The target is a GlcG/HbpS family heme-binding protein from Neptunomonas.

Target sequence: MKQVTTKKAVLFLGCVLLSGLTFAKDLPTVEVLPIELAQKIAKAAYKNCVEQGATPSVSIVDQQGTLMYFQRGENAGPHSAKTSFRKAYTAATLKMPTSTFAAFVDMPKFSQLAKMGDDILLLTGGLPIINKSAVIGGIGISGAPSPELEEKCAADALASEFK

Starting binder: SLLENFKKFLKLLEENSEPEKEKKLFNFIGKSKTLEEQIEKMEEVMKIADEEMKKFLEILKKSVKYYLKMQN

The two are predicted to dock like this:
């Protein structure tokens, strides 16, 4: 892949989140992730990782990236709490699996994404929580042996809790 | 929509690619009308892509498949 300068990429992605309103009479509505469902998803994701020998941190955020639920295994590393939140925040606000961005983090055009805010973290282990066609939140996992396991724990939990 | 979110990402990739061949490939995928079509076009592009582009497209395809799985 050839090197590409990416300043416009950062501004473009940031603006996507703000472009939805055009008229005042009938405003669009959004679905809200209920706390009980957030807890179910997080507990299932933790259990999935326990079955693989890990006791990670798990964070659930709402559509705007605000923390809704947090759970940490007793032996999860000290950095894992904040890292799990940042992965959840990134997935919810950029609306894609964080693995999408992690693959491109070394490319100049995407290094600007890390500068969009202190809570952006372009590491695998975050997934958007999707109901039908809308992102309603995010889940992030940190403190498992690999970020791919973290993503799998989360993906399996989402699949089981949205039947 | 999830389709429109991904189309905006593809347009970003198109605008920041330098070889005209790569720009055309991202544009081709970006004209998709459904998430399923996006996958099909990515698979077509992978037949002529170099190894680095194939790796990018595999990751993008996985993300679109995640969207499809979660919509149902």
């Amino acid at each position: 892949m050839k090197q590409v300068t990416t300043k416009k990429a950062v501004l473009f992605l940031g603006c996507v989140l703000l472009s939805g309103l055009t008229f005042a009479k009938d405003l669009p509505t959004v679905e809200v992730l209920p706390i009980e469902l957030a807890q179910k998803i997080a507990k299932a994701a933790y259990k999935n990782c326990v079955e693989q020998g890990a006791t990670p941190s798990v964070s659930i955020v709402d559509q705007q990236g605000t923390l809704m639920y947090f759970q940490r295994g007793e032996n999860a590393g000290p950095h894992s709490a904040k890292t799990s939140f940042r992965k959840a925040y990134t997935a919810a606000t950029l609306k894609m699996p964080t693995s999408t961005f992690a693959a491109f983090v070394d490319m100049p055009k995407f290094s600007q994404l890390a500068k969009m805010g202190d809570d952006i973290l372009l590491l695998t282990g975050g997934l958007p929580i999707i109901n039908k066609s809308a992102v309603i939140g995010g889940i992030g996992i940190s403190g498992a042996p690999s970020p791919e396991l973290e993503e799998k724990c989360a993906a399996d939990a989402l699949a089981s809790e949205f039947k | 929509s999830l389709l429109e979110n991904f189309k905006k990402f593809l347009k970003l990739l198109e605008e920041n690619s330098e070889p005209e061949k790569e720009k055309k490939l991202f544009n081709f995928i970006g004209k998709s009308k459904t998430l399923e079509e996006q996958i099909e076009k990515m698979e077509e592009v992978m037949k002529i892509a170099d190894e680095e582009m194939k790796k990018f497209l595999e990751i993008l395809k996985k993300s679109v498949k995640y969207y499809l799985k979660m919509q149902n």

All structures and changes in binding described here come from computation, not experiment.

## Step 1: L2A/E22Y/I59A

Q: In the binder, L2 on helix 1 touches target I130 and S133, E22 on helix 2 has no lasting target contact, and I59 on helix 4 meets target A103. What does L2A/E22Y/I59A do?

A: Predicted affinity is about the same, so the starting design remains the parent, the best design so far. Both alanines only graze the target, and Y22 finds no steady partner. Neither trimmed side chain seems essential, though the substitutions could offset one another.

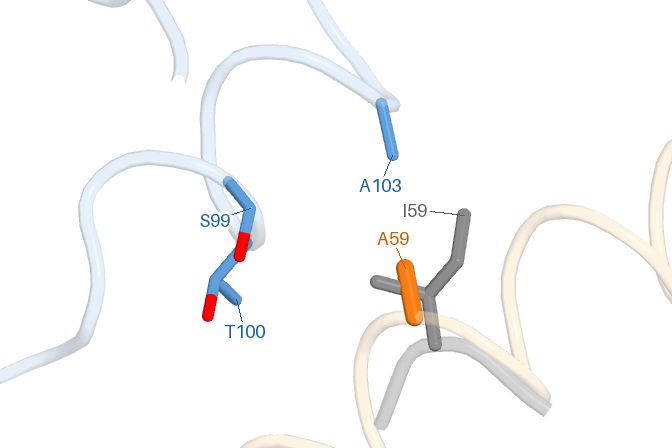
I59A near target S99, T100 and A103, with the old side chain gray, the new one orange and target residues blue. The close-ups each come from a single predicted structure, whose polar contacts are dashed; only those that persist from model to model count as bonds in the text.

## Step 2: Y66H

Q: Binder Y66, on helix 4, rests against target P97, L127, P128 and I130 and hydrogen-bonds to the P128 backbone. How does histidine compare?

A: Y66H is predicted to bind more weakly and is dropped. Its pose is uncertain, but a smaller, more polar ring probably cannot both cover this nonpolar patch and reach the backbone.

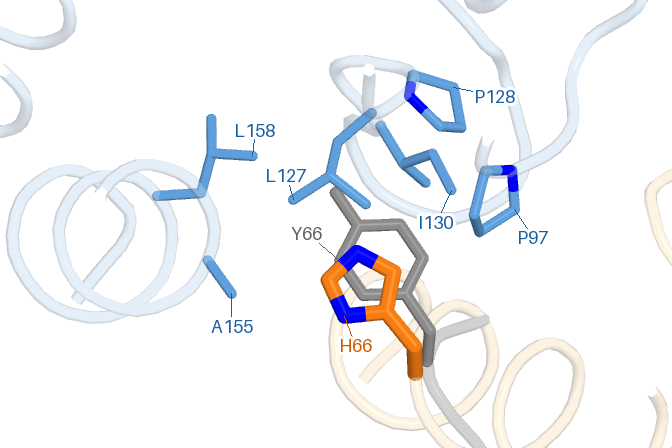
Y66H laid onto the parent's pose, near target P97, L127, P128 and I130.

## Step 3: M70L

Q: Binder M70, on helix 4, contacts target I130 and L158. What happens with leucine?

A: Predicted affinity falls, and M70 stays. No reliable pose emerges. Leucine is also hydrophobic, so methionine's reach and flexibility may be what suits this spot.

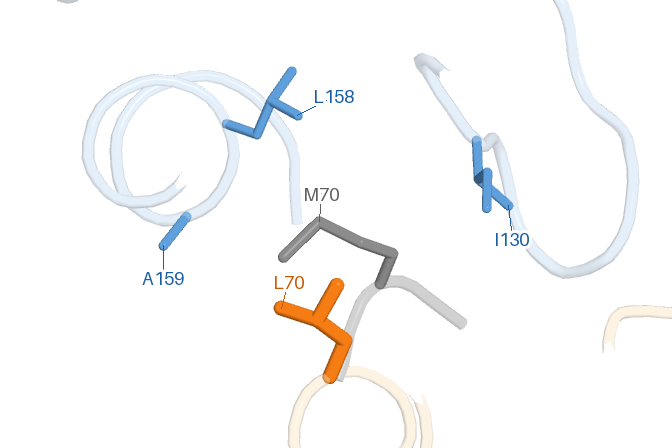
M70L beside target I130, L158 and A159.

## Step 4: L13D

Q: Binder L13, on helix 1, brushes target K109 and F110. What does aspartate do here?

A: Predicted binding hardly changes, and the parent stands. D13 makes no steady contact, and the binder shifts: its L2 contacts and F9's contact with target M96 disappear, while helix 4 gains contacts with target T100, M107 and F110. These changes may balance out.

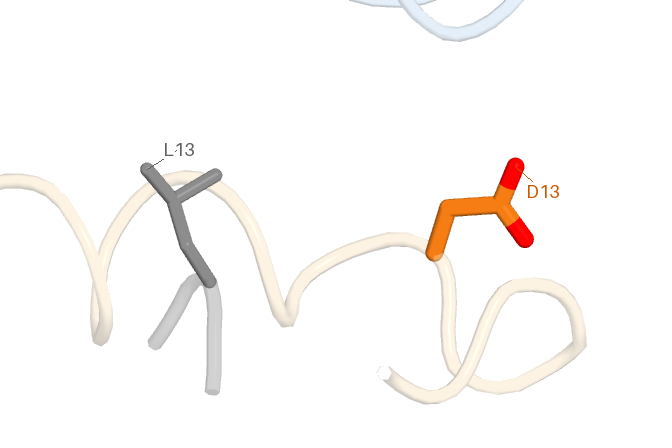
L13D with the parent laid onto the new pose and no target residue close enough to draw.

## Step 5: F56K

Q: Binder F56, on helix 4, lies against target F104 and M107. What follows from swapping it for lysine?

A: Predicted affinity rises sharply, and F56K joins the parent. K56 still touches target F104 and adds a salt bridge to target D106. Lysine likely suits this boundary because its hydrocarbon stem meets the ring while its charged tip meets the acid. Binder L13 and I59 also gain contacts, although binder E52 now sits near the like-charged D106.

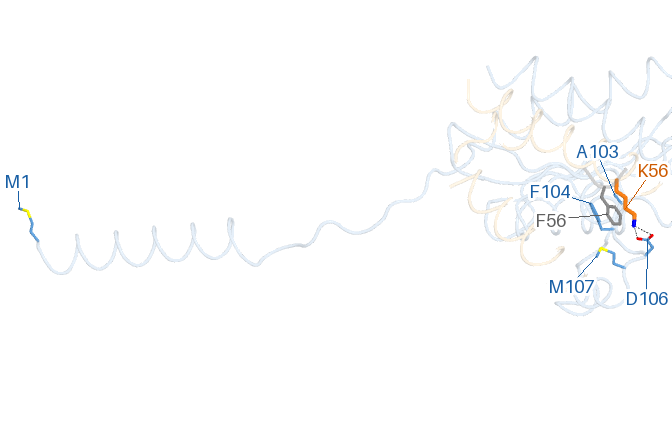
F56K among target A103, F104, D106 and M107.

## Step 6: F9Y

Q: Binder F9, on helix 1, nestles among target M96, T100, F101, F104 and F110. Does adding a hydroxyl matter?

A: Predicted affinity holds level, so the parent is unchanged. Y9 hydrogen-bonds to the backbone of target L94 but leaves T100 and F104, perhaps an even trade.

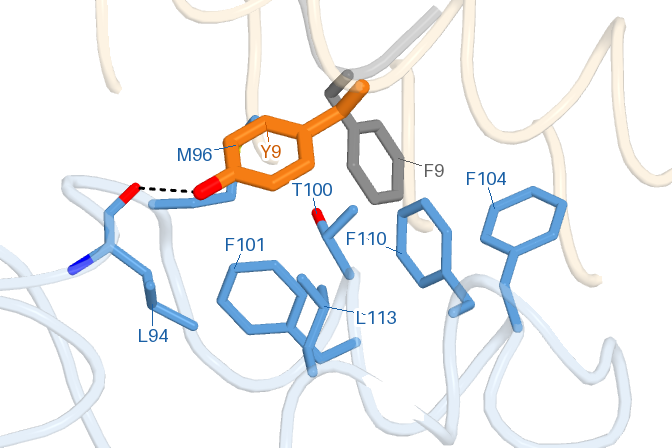
F9Y among target L94, M96, T100, F101, F104 and F110.

## Step 7: Q71W

Q: Q71, near the binder's C-terminus, touches target K132. How does tryptophan fare?

A: Q71W is predicted to impair binding and is discarded. W71 touches target K132 and S133, and binder Y67 gains target P128, but binder L2 loses target I130. These contacts do not clearly explain the result.

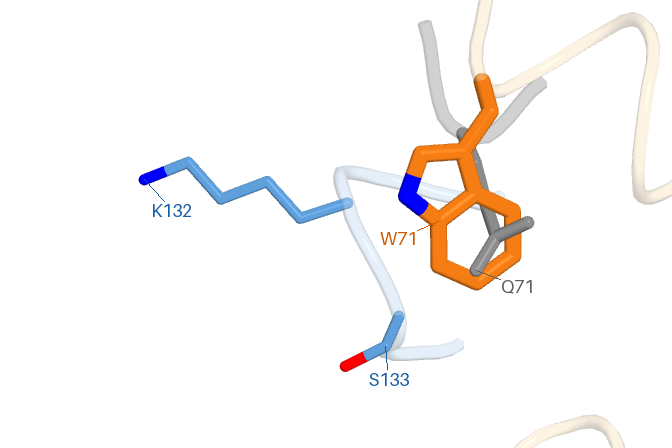
Q71W beside target K132 and S133.

## Step 8: K56F/K62N/Y66S

Q: On binder helix 4, K56 and K62 form salt bridges with target D106 and E151, while Y66 covers the patch around target P128. What does K56F/K62N/Y66S do?

A: The variant is predicted to bind far more weakly and is set aside. It cannot be placed reliably. Removing both charges and the tyrosine ring plausibly strips helix 4 of its anchors, though each substitution's share is unknown.

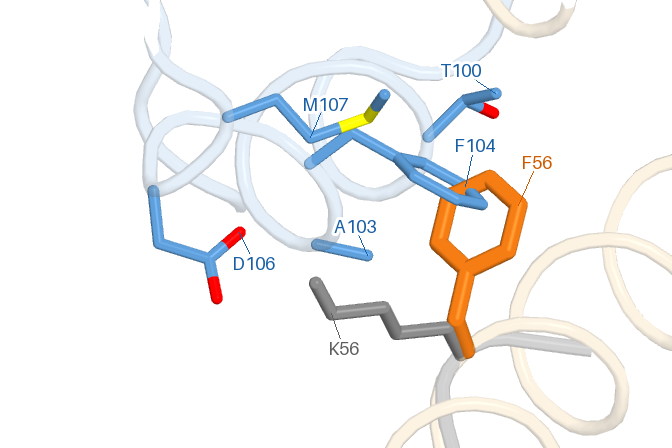
K56F laid onto the parent's pose, near target F104, D106 and M107.

## Step 9: Y67F

Q: Binder Y67, on helix 4, touches target I130 and hydrogen-bonds to the backbone of target K95. Does removing its hydroxyl matter?

A: Y67F is predicted to bind more tightly and becomes the parent. F67 contacts target M96, P97, P128 and I130, while binder N5 now bonds to the K95 backbone. Without a hydroxyl to satisfy, the ring may settle more fully onto this nonpolar surface.

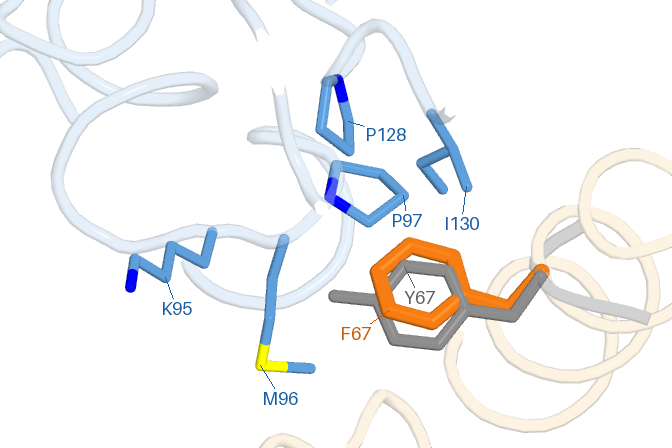
Y67F among target K95, M96, P97, P128 and I130.

## Step 10: F9Y/L12F/V64A

Q: On binder helix 1, F9 sits among target M96, T100, F101, F104 and F110, and L12 also touches F110. Binder V64, on helix 4, has no stable target contact. What comes of F9Y/L12F/V64A?

A: Predicted affinity rises, and all three are carried forward. Y9 hydrogen-bonds to the backbone of target T100, F12 spans target F110 and L113, and A64 stays off the interface. Binder S63 loses its hydrogen bond to T100. Broader aromatic coverage may help, but no single substitution can be credited, and F9Y alone makes little difference in step 6.

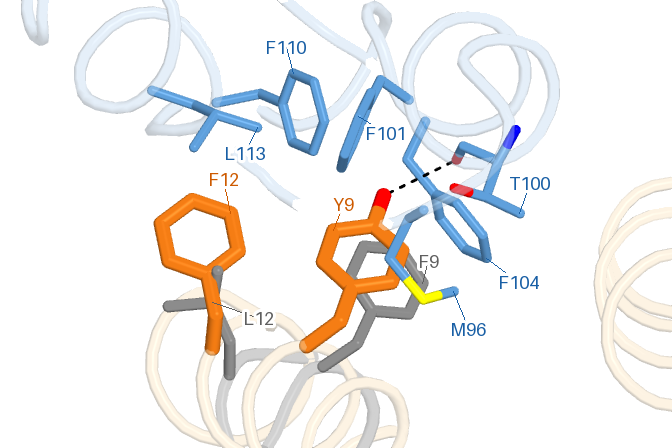
F9Y/L12F near target M96, T100, F101, F110 and L113.

## Step 11: L2H

Q: Binder L2 leans on target I130 and S133. What does histidine do in its place?

A: Predicted binding is essentially unchanged, and L2 stays. H2 keeps both contacts, reaches target A134 and hydrogen-bonds to the backbone of target K132, while binder Y9 loses target M96. The new bond may only repay the cost of taking a polar group out of water.

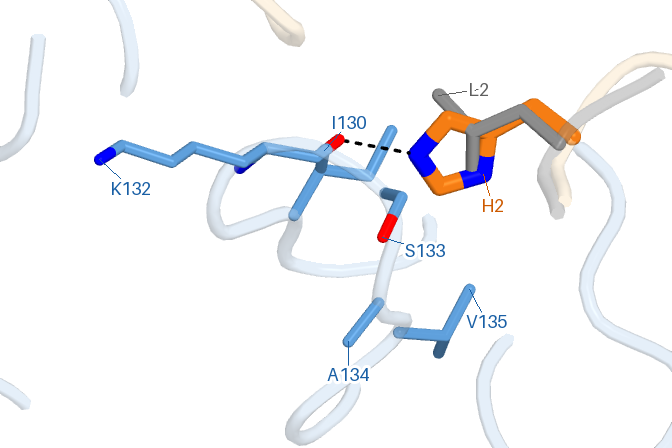
L2H beside target I130, K132, S133 and A134.

## Step 12: L2I/K62P/F67Q

Q: Binder L2 touches target I130 and S133, binder K62 pairs with target E151, and binder F67 covers target M96, P97, P128 and I130. How does L2I/K62P/F67Q fare?

A: Predicted affinity falls steeply, and the parent is kept. I2 preserves leucine's contacts, but P62 has no salt bridge and Q67 retains only P97 and I130. Proline may also distort helix 4, and these effects cannot be separated.

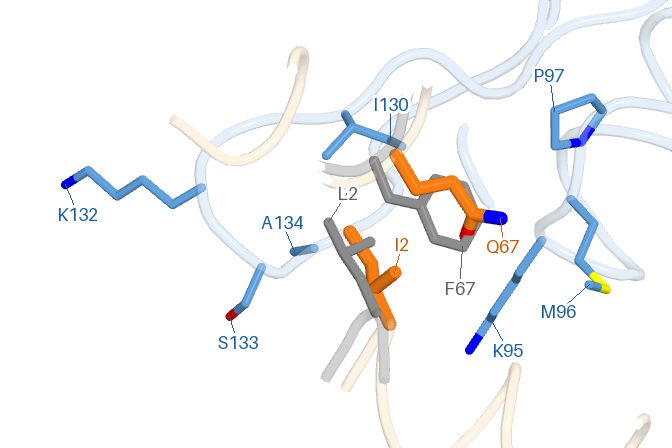
L2I/F67Q near target M96, P97, I130 and S133.

## Step 13: L2K

Q: What if binder L2, next to target I130 and S133, becomes lysine?

A: L2K is predicted to bind much more weakly and is not kept. K2 touches only I130, which binder Y66 and M70 both lose. Since uncharged replacements appear tolerable in steps 1 and 11, a positive charge near target K132 may be unsettling this hydrophobic cluster.

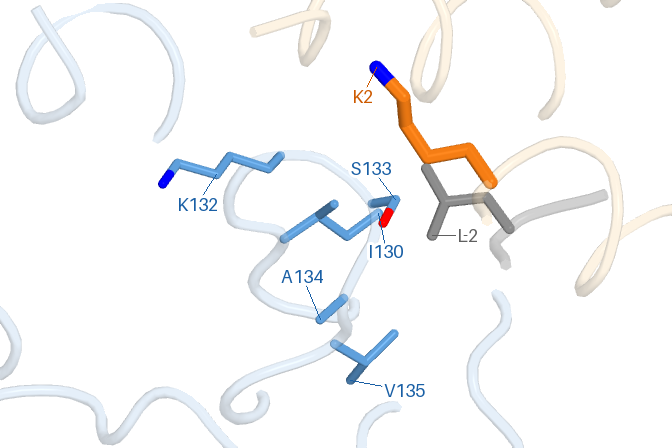
L2K beside target I130, K132 and S133.

## Step 14: S17A

Q: Binder S17, in the loop after helix 1, skims target M107. What is the effect of alanine?

A: Predicted affinity stays about level, leaving the parent in place. A17 touches M107 just as lightly, suggesting that the hydroxyl contributes little.

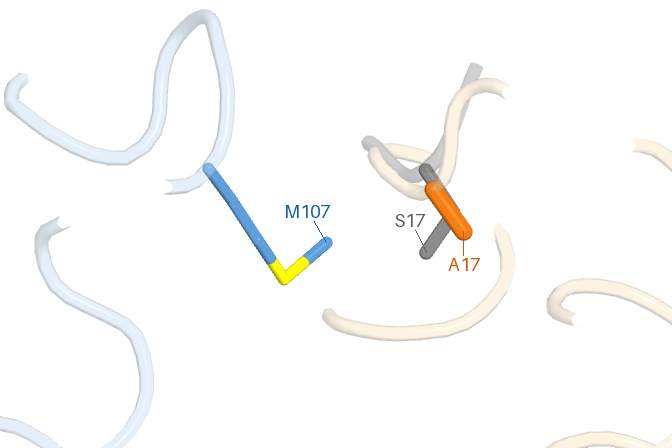
S17A beside target M107.

## Step 15: K56A

Q: Binder K56 lies along target A103 and F104 and pairs with target D106. What happens when it shrinks to alanine?

A: K56A is predicted to impair binding greatly, so lysine stays. A56 still meets A103 and F104, but the salt bridge is gone, and binder Y9 and F12 lose target F110. A new bridge from binder E22 to target K109 apparently cannot compensate. Together with step 5, this points to lysine's charge as its main asset.

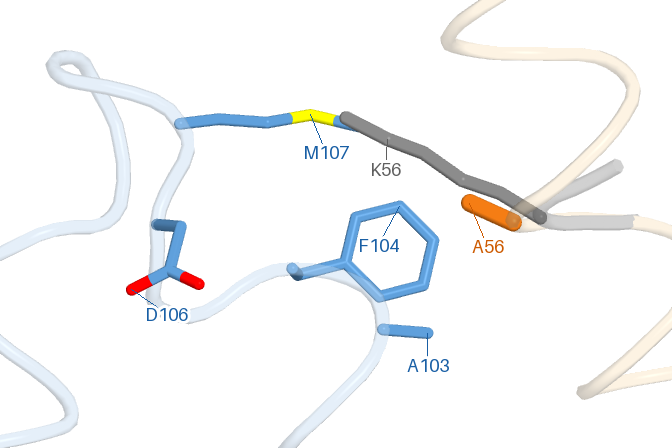
K56A among target A103, F104, D106 and M107.

## Step 16: F26L/L60K/M70D

Q: Binder F26 (helix 2) and L60 (helix 4) both touch target F104, with L60 also meeting target T100. Binder M70 contacts target I130 and L158. What does F26L/L60K/M70D do?

A: Predicted affinity falls a long way, and none is retained. With no trustworthy pose, the cause is uncertain, but placing charges against largely nonpolar surfaces is probably costly.

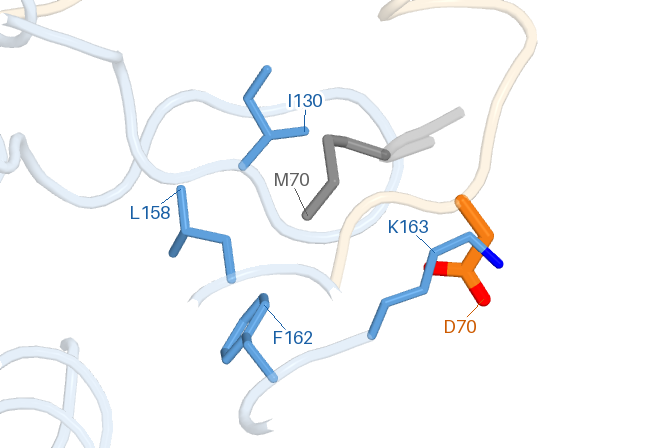
M70D laid onto the parent's pose, near target I130, L158, F162 and K163.

## Step 17: Y9G/L13Y/F67A

Q: Binder Y9 and L13 share the patch around target F110, while binder F67 covers target M96, P97, P128 and I130. What results from Y9G/L13Y/F67A?

A: The variant is predicted to bind far more weakly, and the parent stands. G9 and A67 scarcely reach the target, while Y13 contacts target A103, F104 and M107 and bonds to the A103 backbone. Losing two rings likely outweighs that gain, and glycine may loosen helix 1.

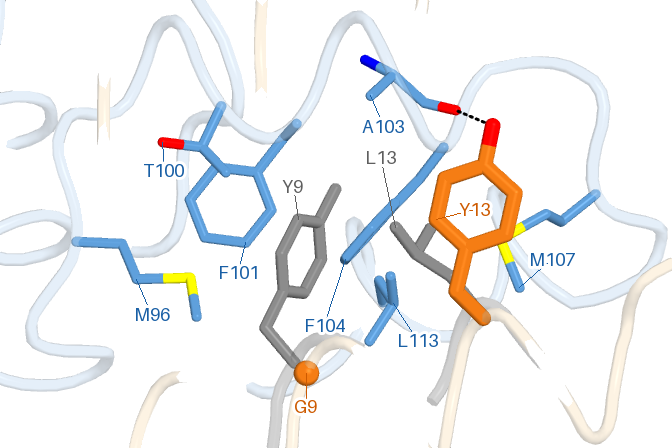
Y9G/L13Y near target M96, A103, F104 and M107.

## What this target wants

The best design is the one from step 10, carrying F9Y/L12F/F56K/V64A/Y67F, and it is predicted to bind far more tightly than the starting binder.

Final binder: SLLENFKKYLKFLEENSEPEKEKKLFNFIGKSKTLEEQIEKMEEVMKIADEEMKKKLEILKKSAKYFLKMQN

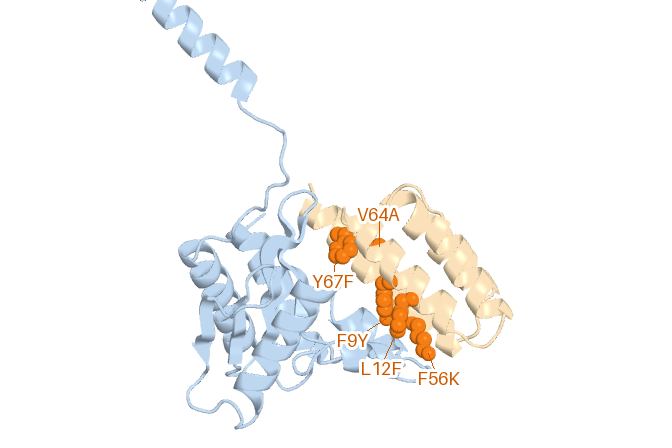
The final complex, with the target pale blue, the binder pale orange and side chains that differ from the start as orange spheres.

The predictions favor covering two nonpolar patches. Around target P97, P128, I130 and L158, binder helix 4 does best with tyrosine at 66 for its ring and backbone hydrogen bond, phenylalanine at 67 and flexible methionine at 70. Around target F101, F104, F110 and L113, the favored design has aromatic residues at binder positions 9 and 12, supported by L13, F26 and L60, although their individual contributions are less certain.

Beside these patches, the predictions favor positive charges facing target acids. The evidence is strongest for binder K56 with target D106. Binder K62 pairs with target E151, but is only ever changed alongside other residues.

The models argue against lysine at binder position 2 and tryptophan at 71. Judging from combined substitutions, they also discourage charges at 60 and 70, proline within helix 4, and removing the rings at 9 and 67. Extra hydrogen bonds do not by themselves ensure higher predicted affinity.